# Recognition of a Helicobacter YlxR domain protein by an antibody Fv

A surface that mixes hydrocarbon with polar groups poses a double problem: a partner must cover the nonpolar patches while replacing the hydrogen bonds that buried polar groups lose with water. The site on this Helicobacter YlxR domain-containing protein was such a surface, with aliphatic and aromatic side chains lying among amides and charges across strands, helix and loops.

Target sequence: MRSSALFSKKAVRMCVCCRERFLQEKLLRFSVLDNVIITFQGSGRSFYLCHACLNSKHATKQVLKTKNTPKNKHYIEAWLEEIQA

Starting antibody Fv: VH: QVQLVQSGAEVKKPGSSVKVSCKASGYTFDYNILNWVRQAPGQGLEYLGIIFILVSFTNYNEKFKGRVTITADKSTSTAYMELSSLRSEDTAVYYCARTLLFYGPGLGRKEVWGQGTMVTVSS VL: DVVMTQSPLSLPVTLGQPASISCRSSQSLLDGNGKNLLYWFQQRPGQSPRRLIYQGSNRDSGVPDRFSGSGSGTDFTLKISRVEAEDVGVYYCMQGLTFNQTFGQGTKLEIK

Here is the predicted structure of the unmutated complex.
């Protein structure tokens, strides 16, 4: 139902892991500041993860491939483990 | 069980430096994000800085910028906080803590504090 | 800097009675994911601080359910439904929205 969001003027964004489109309100949103992933602070570039992909075996790889994320596999693994709690 | 064990109490003269150690055990050291916080006698908590060990990122409280240096030694699983140009106002208990602040939703399952290190800048 | 203001700074309470501590921030602590990056700490006499509440309202593991956090944006409250002797200590709120974390002044809870 990705296309229906365009008619409602609600933002639609892509999960970097599964590459599916969702209403932004159904996604977790993050930014990168000084090579550290932080929660979105209201402005600037961001990337998104759907809740289902927090447990995906592909999440580390896909977050690593995302523009501007820290390129440290162990950091991404630790970060994903912590946000799943 | 994750533990953070800090170095012992120190008495220092004004103008000198102190280096407090924080040894992590029971957890993969590199995965830690460590905060340093201090507390002057009878006073509240004050943030000094943070280190993200895996990506070697540090951030310091601007009040202390230029006097605080936070480092990590992965081979000994030990983080360090060094405070230079000591003043009597730096007399405090210094804590290292694993407290997760920037990961977004769901954080906080494994908070750990060191036991504290009293630093007295003598009279 | 984000300024955190607690009230009251001194809180004498009769054993078994409720206690309430207010924390106000100079800016909203609500992040882009709908979470309030506000944390409550307890420091018992002679001990390291201990986190009680993360992200405004979530109790840490092992924290008794008599502790609850509420509020959103700039106004937050820590409540203890029935104060016990072991609750004596100083309570701090803290914002974790920025790297430069800031704490409230502390609220000293005492049994009167």
């Amino acid at each position: 139902m990705r296309s229906s969001a365009l008619f409602s003027k609600k933002a639609v964004r892509m999960c970097v892991c599964c590459r599916e489109r969702f209403l932004q309100e159904k996604l977790l949103r993050f930014s990168v500041l000084d090579n550290v992933i932080i929660t979105f602070q209201g402005s600037g570039r961001s990337f998104y993860l759907c809740h289902a992909c927090l447990n995906s075996k592909h999440a580390t790889k896909q977050v690593l491939k995302t523009k501007n994320t820290p390129k440290n596999k162990h950091y991404i693994e630790a970060w994903l483990e912590e946000i799943q709690a | 069980q994750v533990q953070l064990v800090q170095s012992g109490a120190e008495v220092k003269k004004p103008g000198s430096s102190v280096k407090v150690s924080c040894k992590a055990s029971g957890y993969t050291f590199d995965y830690n994000i460590l905060n340093w916080v201090r507390q002057a006698p009878g006073q509240g908590l004050e943030y000094l800085g943070i280190i993200f060990i895996l990506v070697s990122f540090t951030n310091y409280n601007e009040k202390f910028k230029g006097r605080v240096t936070i480092t990590a030694d992965k081979s000994t699983s030990t983080a360090y906080m060094e405070l230079s140009s000591l003043r009597s106002e730096d007399t405090a208990v210094y804590y290292c803590a694993r407290t997760l602040l920037f990961y977004g939703p769901g954080l906080g399952r494994k908070e750990v504090w060191g036991q504290g290190t009293m630093v007295t800048v003598s009279s | 800097d984000v300024v955190m203001t607690q009230s009251p700074l001194s809180l004498p309470v009769t054993l078994g009675q409720p206690a309430s501590i207010s924390c106000r921030s100079s800016q909203s602590l609500l992040d882009g994911n709908g979470k309030n990056l506000l944390y409550w700490f307890q420091q018992r006499p002679g001990q390291s601080p201990r986190r009680l509440i993360y992200q405004g309202s979530n109790r840490d593991s092992g924290v008794p359910d008599r502790f609850s956090g509420s509020g959103s944006g700039t106004d937050f409250t820590l409540k203890i439904s029935r104060v016990e002797a072991e609750d004596v200590g100083v309570y701090y709120c803290m914002q974790g929205l920025t790297f430069n974390q800031t704490f409230g002044q502390g609220t000293k809870l005492e049994i009167k």

Antibody residues are labelled heavy or light and numbered sequentially along each chain; unlabelled residues belong to the target. Each step mutated the baseline, the best design up to that point. All structures and binding changes were computed predictions, with no measurement to confirm them.

Step 1. Heavy Y103L came out level with the starting design in the prediction. The CDR-H3 tyrosine had rested against Tyr75, Trp79 and Glu82 on the target helix. Leucine met Ile38 instead, while heavy Pro105 reached Ile83, apparently an even trade. The baseline stayed.

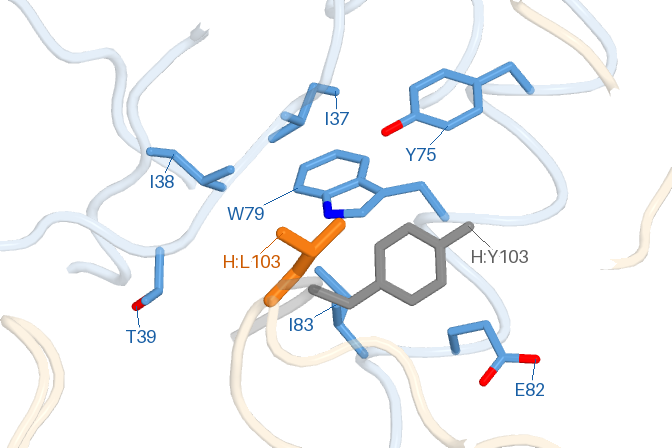
Heavy Y103L, with the old side chain gray, the new one orange, and target residues including Ile38, Tyr75, Trp79 and Glu82 blue. Only one of the repeated predictions is pictured each time, with dashes for its possible hydrogen bonds; some don't hold up in repeat predictions, and the text doesn't count them.

Step 2. Heavy L54Q + light L37T was predicted to diminish binding greatly. Heavy Leu54 in CDR-H2 had covered His74 and Tyr75, its backbone hydrogen-bonded to Asn72, whereas light Leu37 only grazed Thr39. The variant could not be placed reliably. Both mutations sacrificed hydrophobic surface, and either could have been responsible.

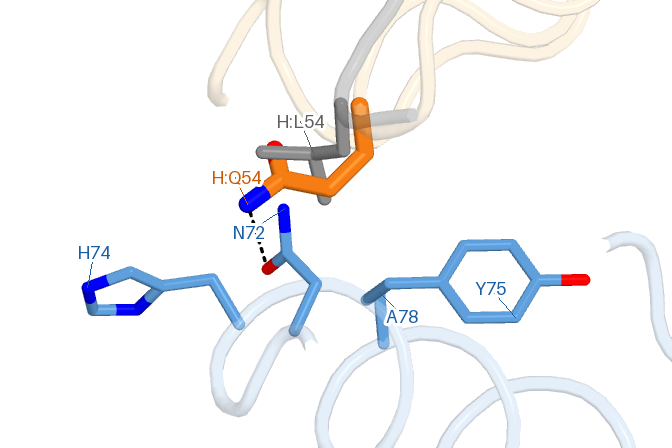
Heavy L54Q with target Asn72, His74, Tyr75 and Ala78.

Step 3. Heavy S56D + L101G came out ahead in the prediction and became the baseline. Heavy position 56 made no lasting contact before or after. Heavy Gly101 brushed Glu82, where leucine had held no steady contact, and heavy Tyr103 left Trp79 and Glu82. These contacts did not explain the gain.

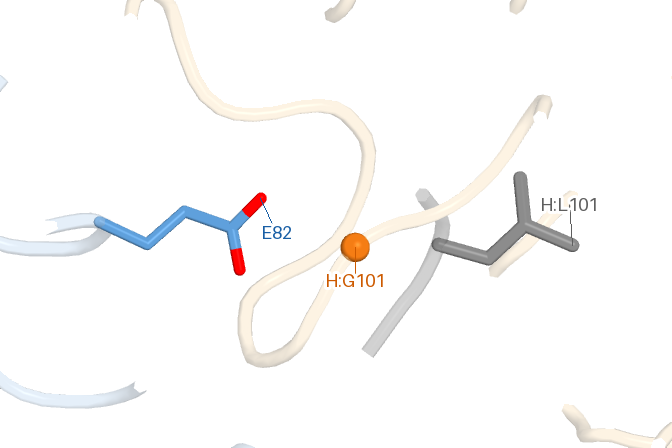
Heavy L101G with target Glu82, the old binder superimposed on the new pose.

Step 4. Heavy Y31N + G106Y fell far behind in the prediction. In CDR-H1, heavy Tyr31 had hydrogen-bonded to His74 and lain against it and Ala78; heavy Gly106 had skimmed Glu82. Neither replacement held a contact, and the antibody shifted. The shorter asparagine, the added CDR-H3 bulk, or both may have unseated it.

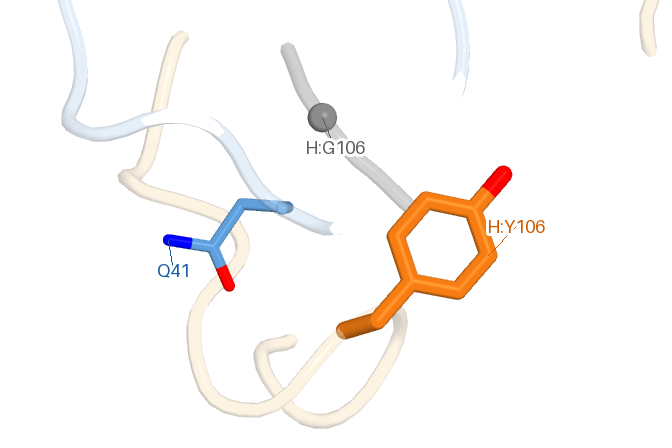
Heavy G106Y with target Gln41, the old binder superimposed on the new pose.

Step 5. Heavy F52V + light F99H left predicted binding about unchanged and was not kept. The valine retained Val36 and added Tyr75, while the CDR-L3 histidine only skimmed Leu33, Val36 and Ile38, a nonpolar patch that phenylalanine had covered. A gain and a loss may have cancelled.

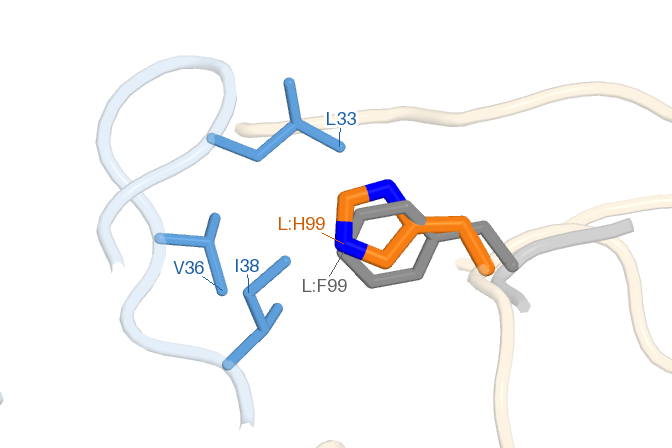
Light F99H with target Leu33, Val36 and Ile38.

Step 6. Heavy V55N was predicted to diminish binding. Valine had nestled against Asn72 and Tyr75; asparagine instead hydrogen-bonded to the Asn35 backbone. The bonds from heavy Tyr31 to His74 and heavy Leu54 to Asn72 disappeared, suggesting that the valine's fit had helped align its neighbours.

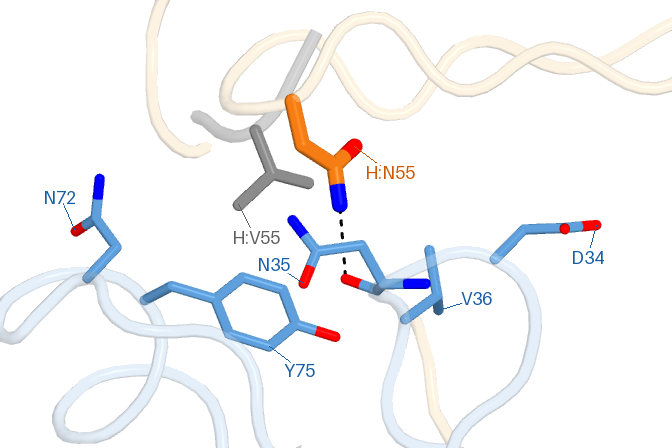
Heavy V55N with target Asn35, Asn72 and Tyr75.

Step 7. Heavy G104P + light L37Y was predicted to boost binding, and both mutations entered the baseline. The CDR-L1 tyrosine lay against Thr39, which leucine had scarcely reached. Proline gave up glycine's faint contact with Glu82 but may have stiffened CDR-H3. Either effect could have outweighed the light chain's lost packing against Arg29 and Gln41.

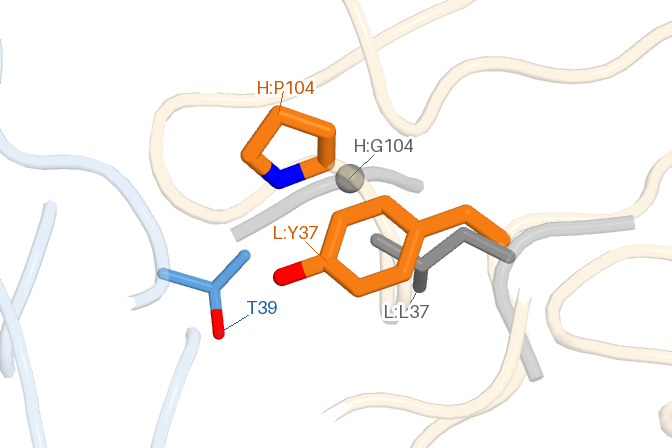
Light L37Y and heavy G104P with target Thr39.

Step 8. Heavy F57V + light D31Y came out far behind in the prediction. Heavy Phe57 had covered Asp34 and Val36, and light Asp31 had hydrogen-bonded to Thr39. No dependable complex emerged, so loss of the ring could not be separated from loss of the carboxylate.

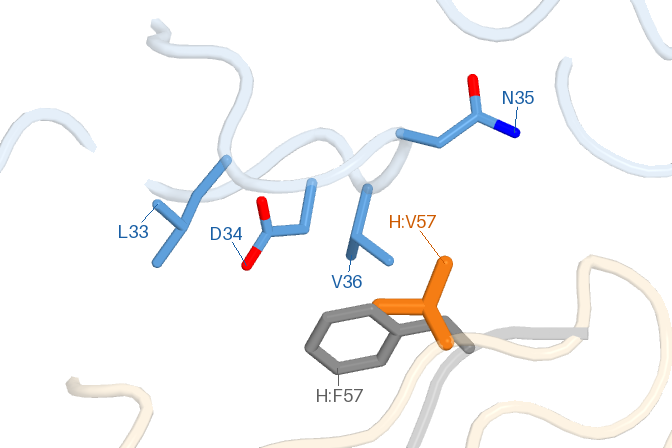
Heavy F57V with target Leu33, Asp34, Asn35 and Val36.

Step 9. For heavy F102N + light N33W, predicted binding diminished sharply. In the baseline, heavy Phe102 lay among Tyr75, Ala78, Trp79 and Glu82, while light Asn33 touched Leu28 and hydrogen-bonded to the Arg29 backbone. The variant's placement was uncertain, but asparagine would plausibly cover less helix, and tryptophan could crowd the strand.

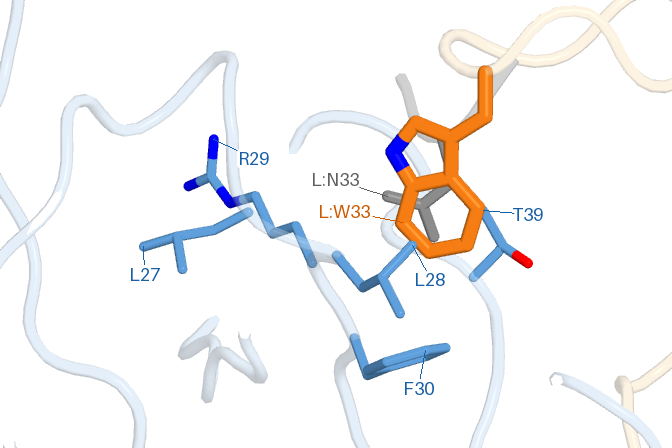
Light N33W with target Leu28, Arg29, Phe30 and Thr39.

Step 10. Heavy F57I alone was predicted to diminish binding greatly, and it yielded no trustworthy pose. Since isoleucine is also hydrophobic, the surface at Asp34 and Val36 probably suited a flat ring better than a branched chain.

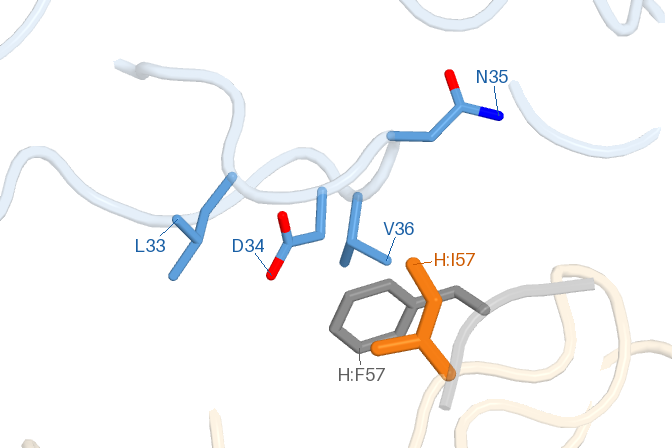
Heavy F57I with target Leu33, Asp34, Asn35 and Val36.

Step 11. The prediction put heavy Y31S + V55T far behind. Serine lost the tyrosine's packing and hydrogen bond with His74, presumably for lack of reach. Threonine, shaped like valine but more polar, kept Tyr75 while losing Asn72 and a backbone hydrogen bond to Asn35. Both mutations may have contributed.

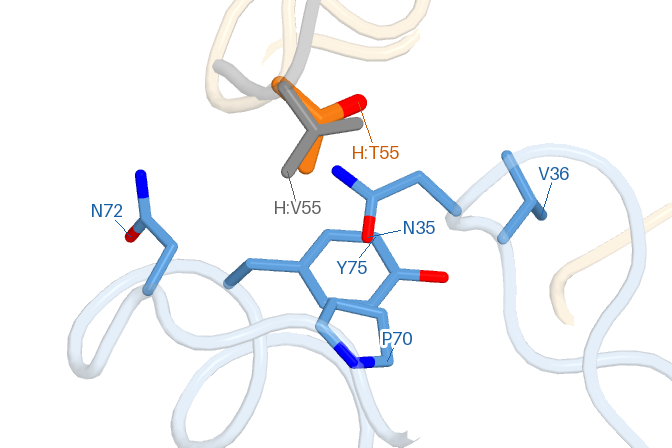
Heavy V55T with target Asn35, Asn72 and Tyr75.

Step 12. Heavy F52Y + F57Y drew level in the prediction, leaving the baseline in place. Both CDR-H2 rings still met Val36, and heavy Tyr57 retained Asp34, while heavy Arg109 picked up Ala85. With the rings preserved, added hydroxyls seemed tolerable.

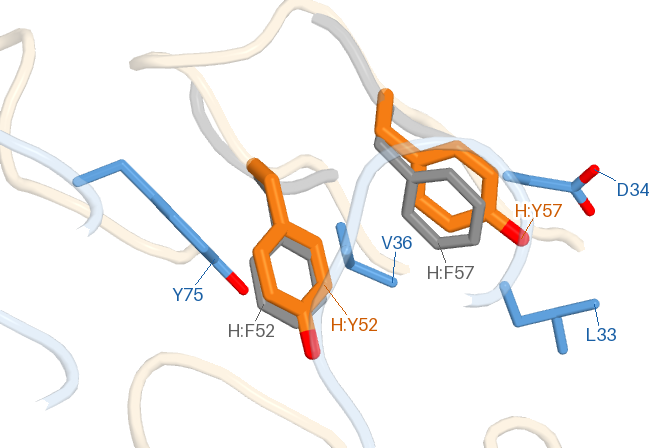
Heavy F52Y + F57Y with target Leu33, Asp34, Val36 and Tyr75.

Step 13. Heavy L54Y + light N33F was predicted to diminish binding severely, and no reliable pose resulted. Tyrosine may have been too large for leucine's place against His74 and Tyr75, and a phenylalanine side chain could not reproduce asparagine's hydrogen bond to the Arg29 backbone.

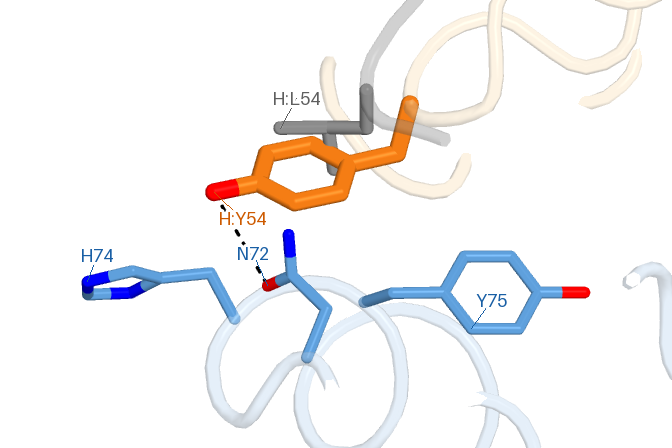
Heavy L54Y with target Asn72, His74 and Tyr75.

Step 14. Heavy G106S came out ahead in the prediction and was carried forward. Serine, like glycine, only brushed Glu82, although light Asn33 regained its packing against Arg29. The local contacts offered no clear explanation; a less flexible CDR-H3 was one possibility.

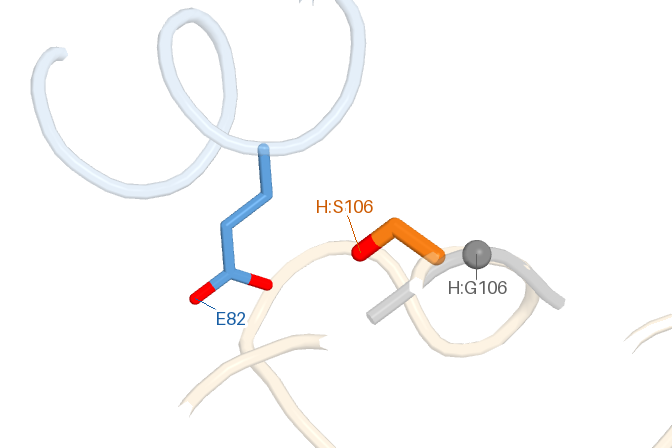
Heavy G106S with target Glu82.

Step 15. Heavy Y103A dropped far behind in the prediction. The tyrosine had by now settled against Glu82 and Ile83, its backbone hydrogen-bonded to Glu82. Alanine kept none of this, the antibody shifted, and heavy Phe52 and heavy Phe102 both left Tyr75. Since leucine was tolerated in the starting design, bulk may have mattered more than aromaticity.

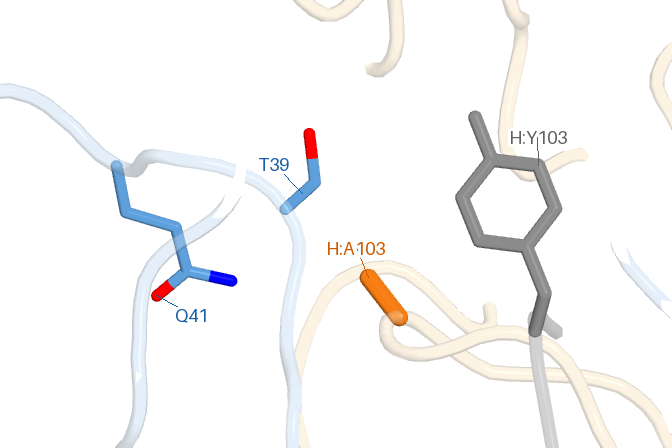
Heavy Y103A with target Thr39 and Gln41, the old binder superimposed on the new pose.

Step 16. Heavy Y103T + light F99L was predicted to diminish binding greatly. Threonine lost Ile83 and merely grazed Glu82, without the backbone hydrogen bond. Leucine held Leu33 but gave up Val36 and Ile38. The smaller side chains apparently left both patches poorly covered.

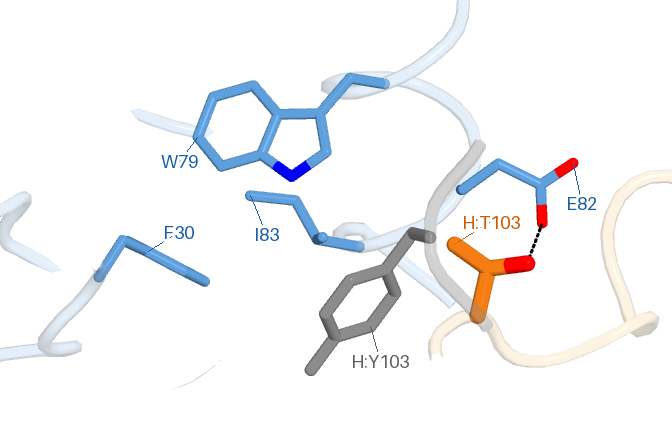
Heavy Y103T with target Phe30, Trp79, Glu82 and Ile83.

Step 17. Heavy F102H + light N33Q came out far behind in the prediction. Histidine left phenylalanine's seat on the helix and only skimmed Ile38; glutamine kept Leu28 but lost Arg29. The pose moved, and heavy Tyr103 released Glu82. A more polar ring, a longer amide, or both may have spoiled the fit.

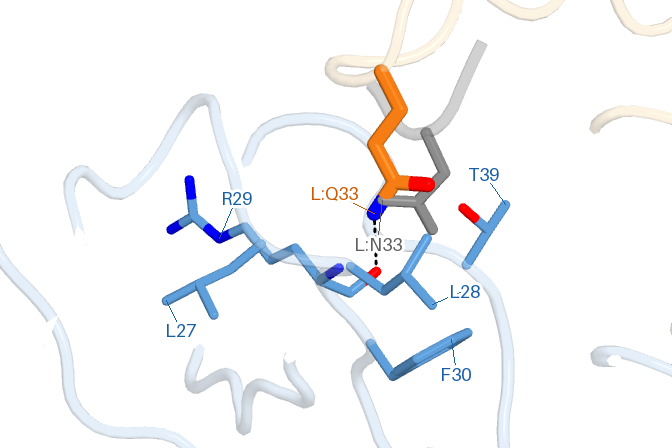
Light N33Q with target Leu28, Arg29, Phe30 and Thr39.

Step 18. With heavy V55S + F57W, predicted binding diminished steeply. Valine had contacted Asn35, Asn72 and Tyr75, and phenylalanine had spanned Leu33, Asp34 and Val36. Without a credible pose, it remained unclear whether serine filled too little space or tryptophan demanded too much.

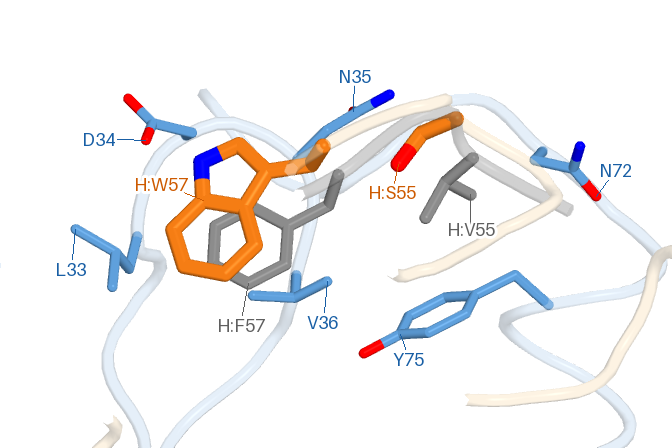
Heavy V55S + F57W superimposed on the earlier design's pose, with target Leu33 to Val36, Asn72 and Tyr75.

The best design was the baseline from step 14, carrying heavy S56D + L101G + G104P + G106S and light L37Y. It came out far ahead of the start in the prediction, with a confidently modelled interface.

Final antibody Fv: VH: QVQLVQSGAEVKKPGSSVKVSCKASGYTFDYNILNWVRQAPGQGLEYLGIIFILVDFTNYNEKFKGRVTITADKSTSTAYMELSSLRSEDTAVYYCARTLGFYPPSLGRKEVWGQGTMVTVSS VL: DVVMTQSPLSLPVTLGQPASISCRSSQSLLDGNGKNYLYWFQQRPGQSPRRLIYQGSNRDSGVPDRFSGSGSGTDFTLKISRVEAEDVGVYYCMQGLTFNQTFGQGTKLEIK

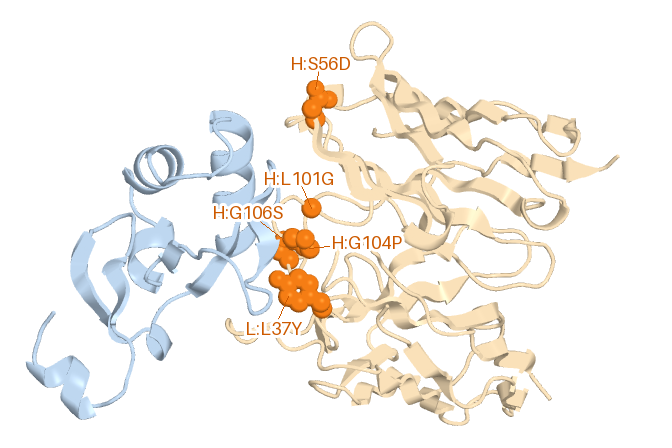
The whole final complex, with the target pale blue, the binder pale orange and side chains that differ from the start as orange spheres.

Along the target helix, the predictions favored large or nonpolar side chains: heavy Tyr31 at His74, heavy Leu54 and heavy Val55 around Tyr75, heavy Phe102 between Tyr75 and Glu82, and heavy Tyr103 at Glu82 and Ile83. Over Asp34 and Val36 they favored phenylalanine or tyrosine at heavy position 57. Heavy Phe52 and light Phe99 completed that patch but tolerated a paired replacement. On the light chain, the favored arrangement had short polar groups, light Asp31 at Thr39 and light Asn33 at the Arg29 backbone, with light Tyr37 also against Thr39.

Predicted gains came from positions with little or no prior contact, mostly in CDR-H3. The clearest changes to avoid, each tested alone, were asparagine at heavy 55, isoleucine at heavy 57 and alanine at heavy 103. Paired mutations also argued, less decisively, against shortening heavy Tyr31, making heavy Phe102 polar, or replacing heavy Leu54 or light Asn33.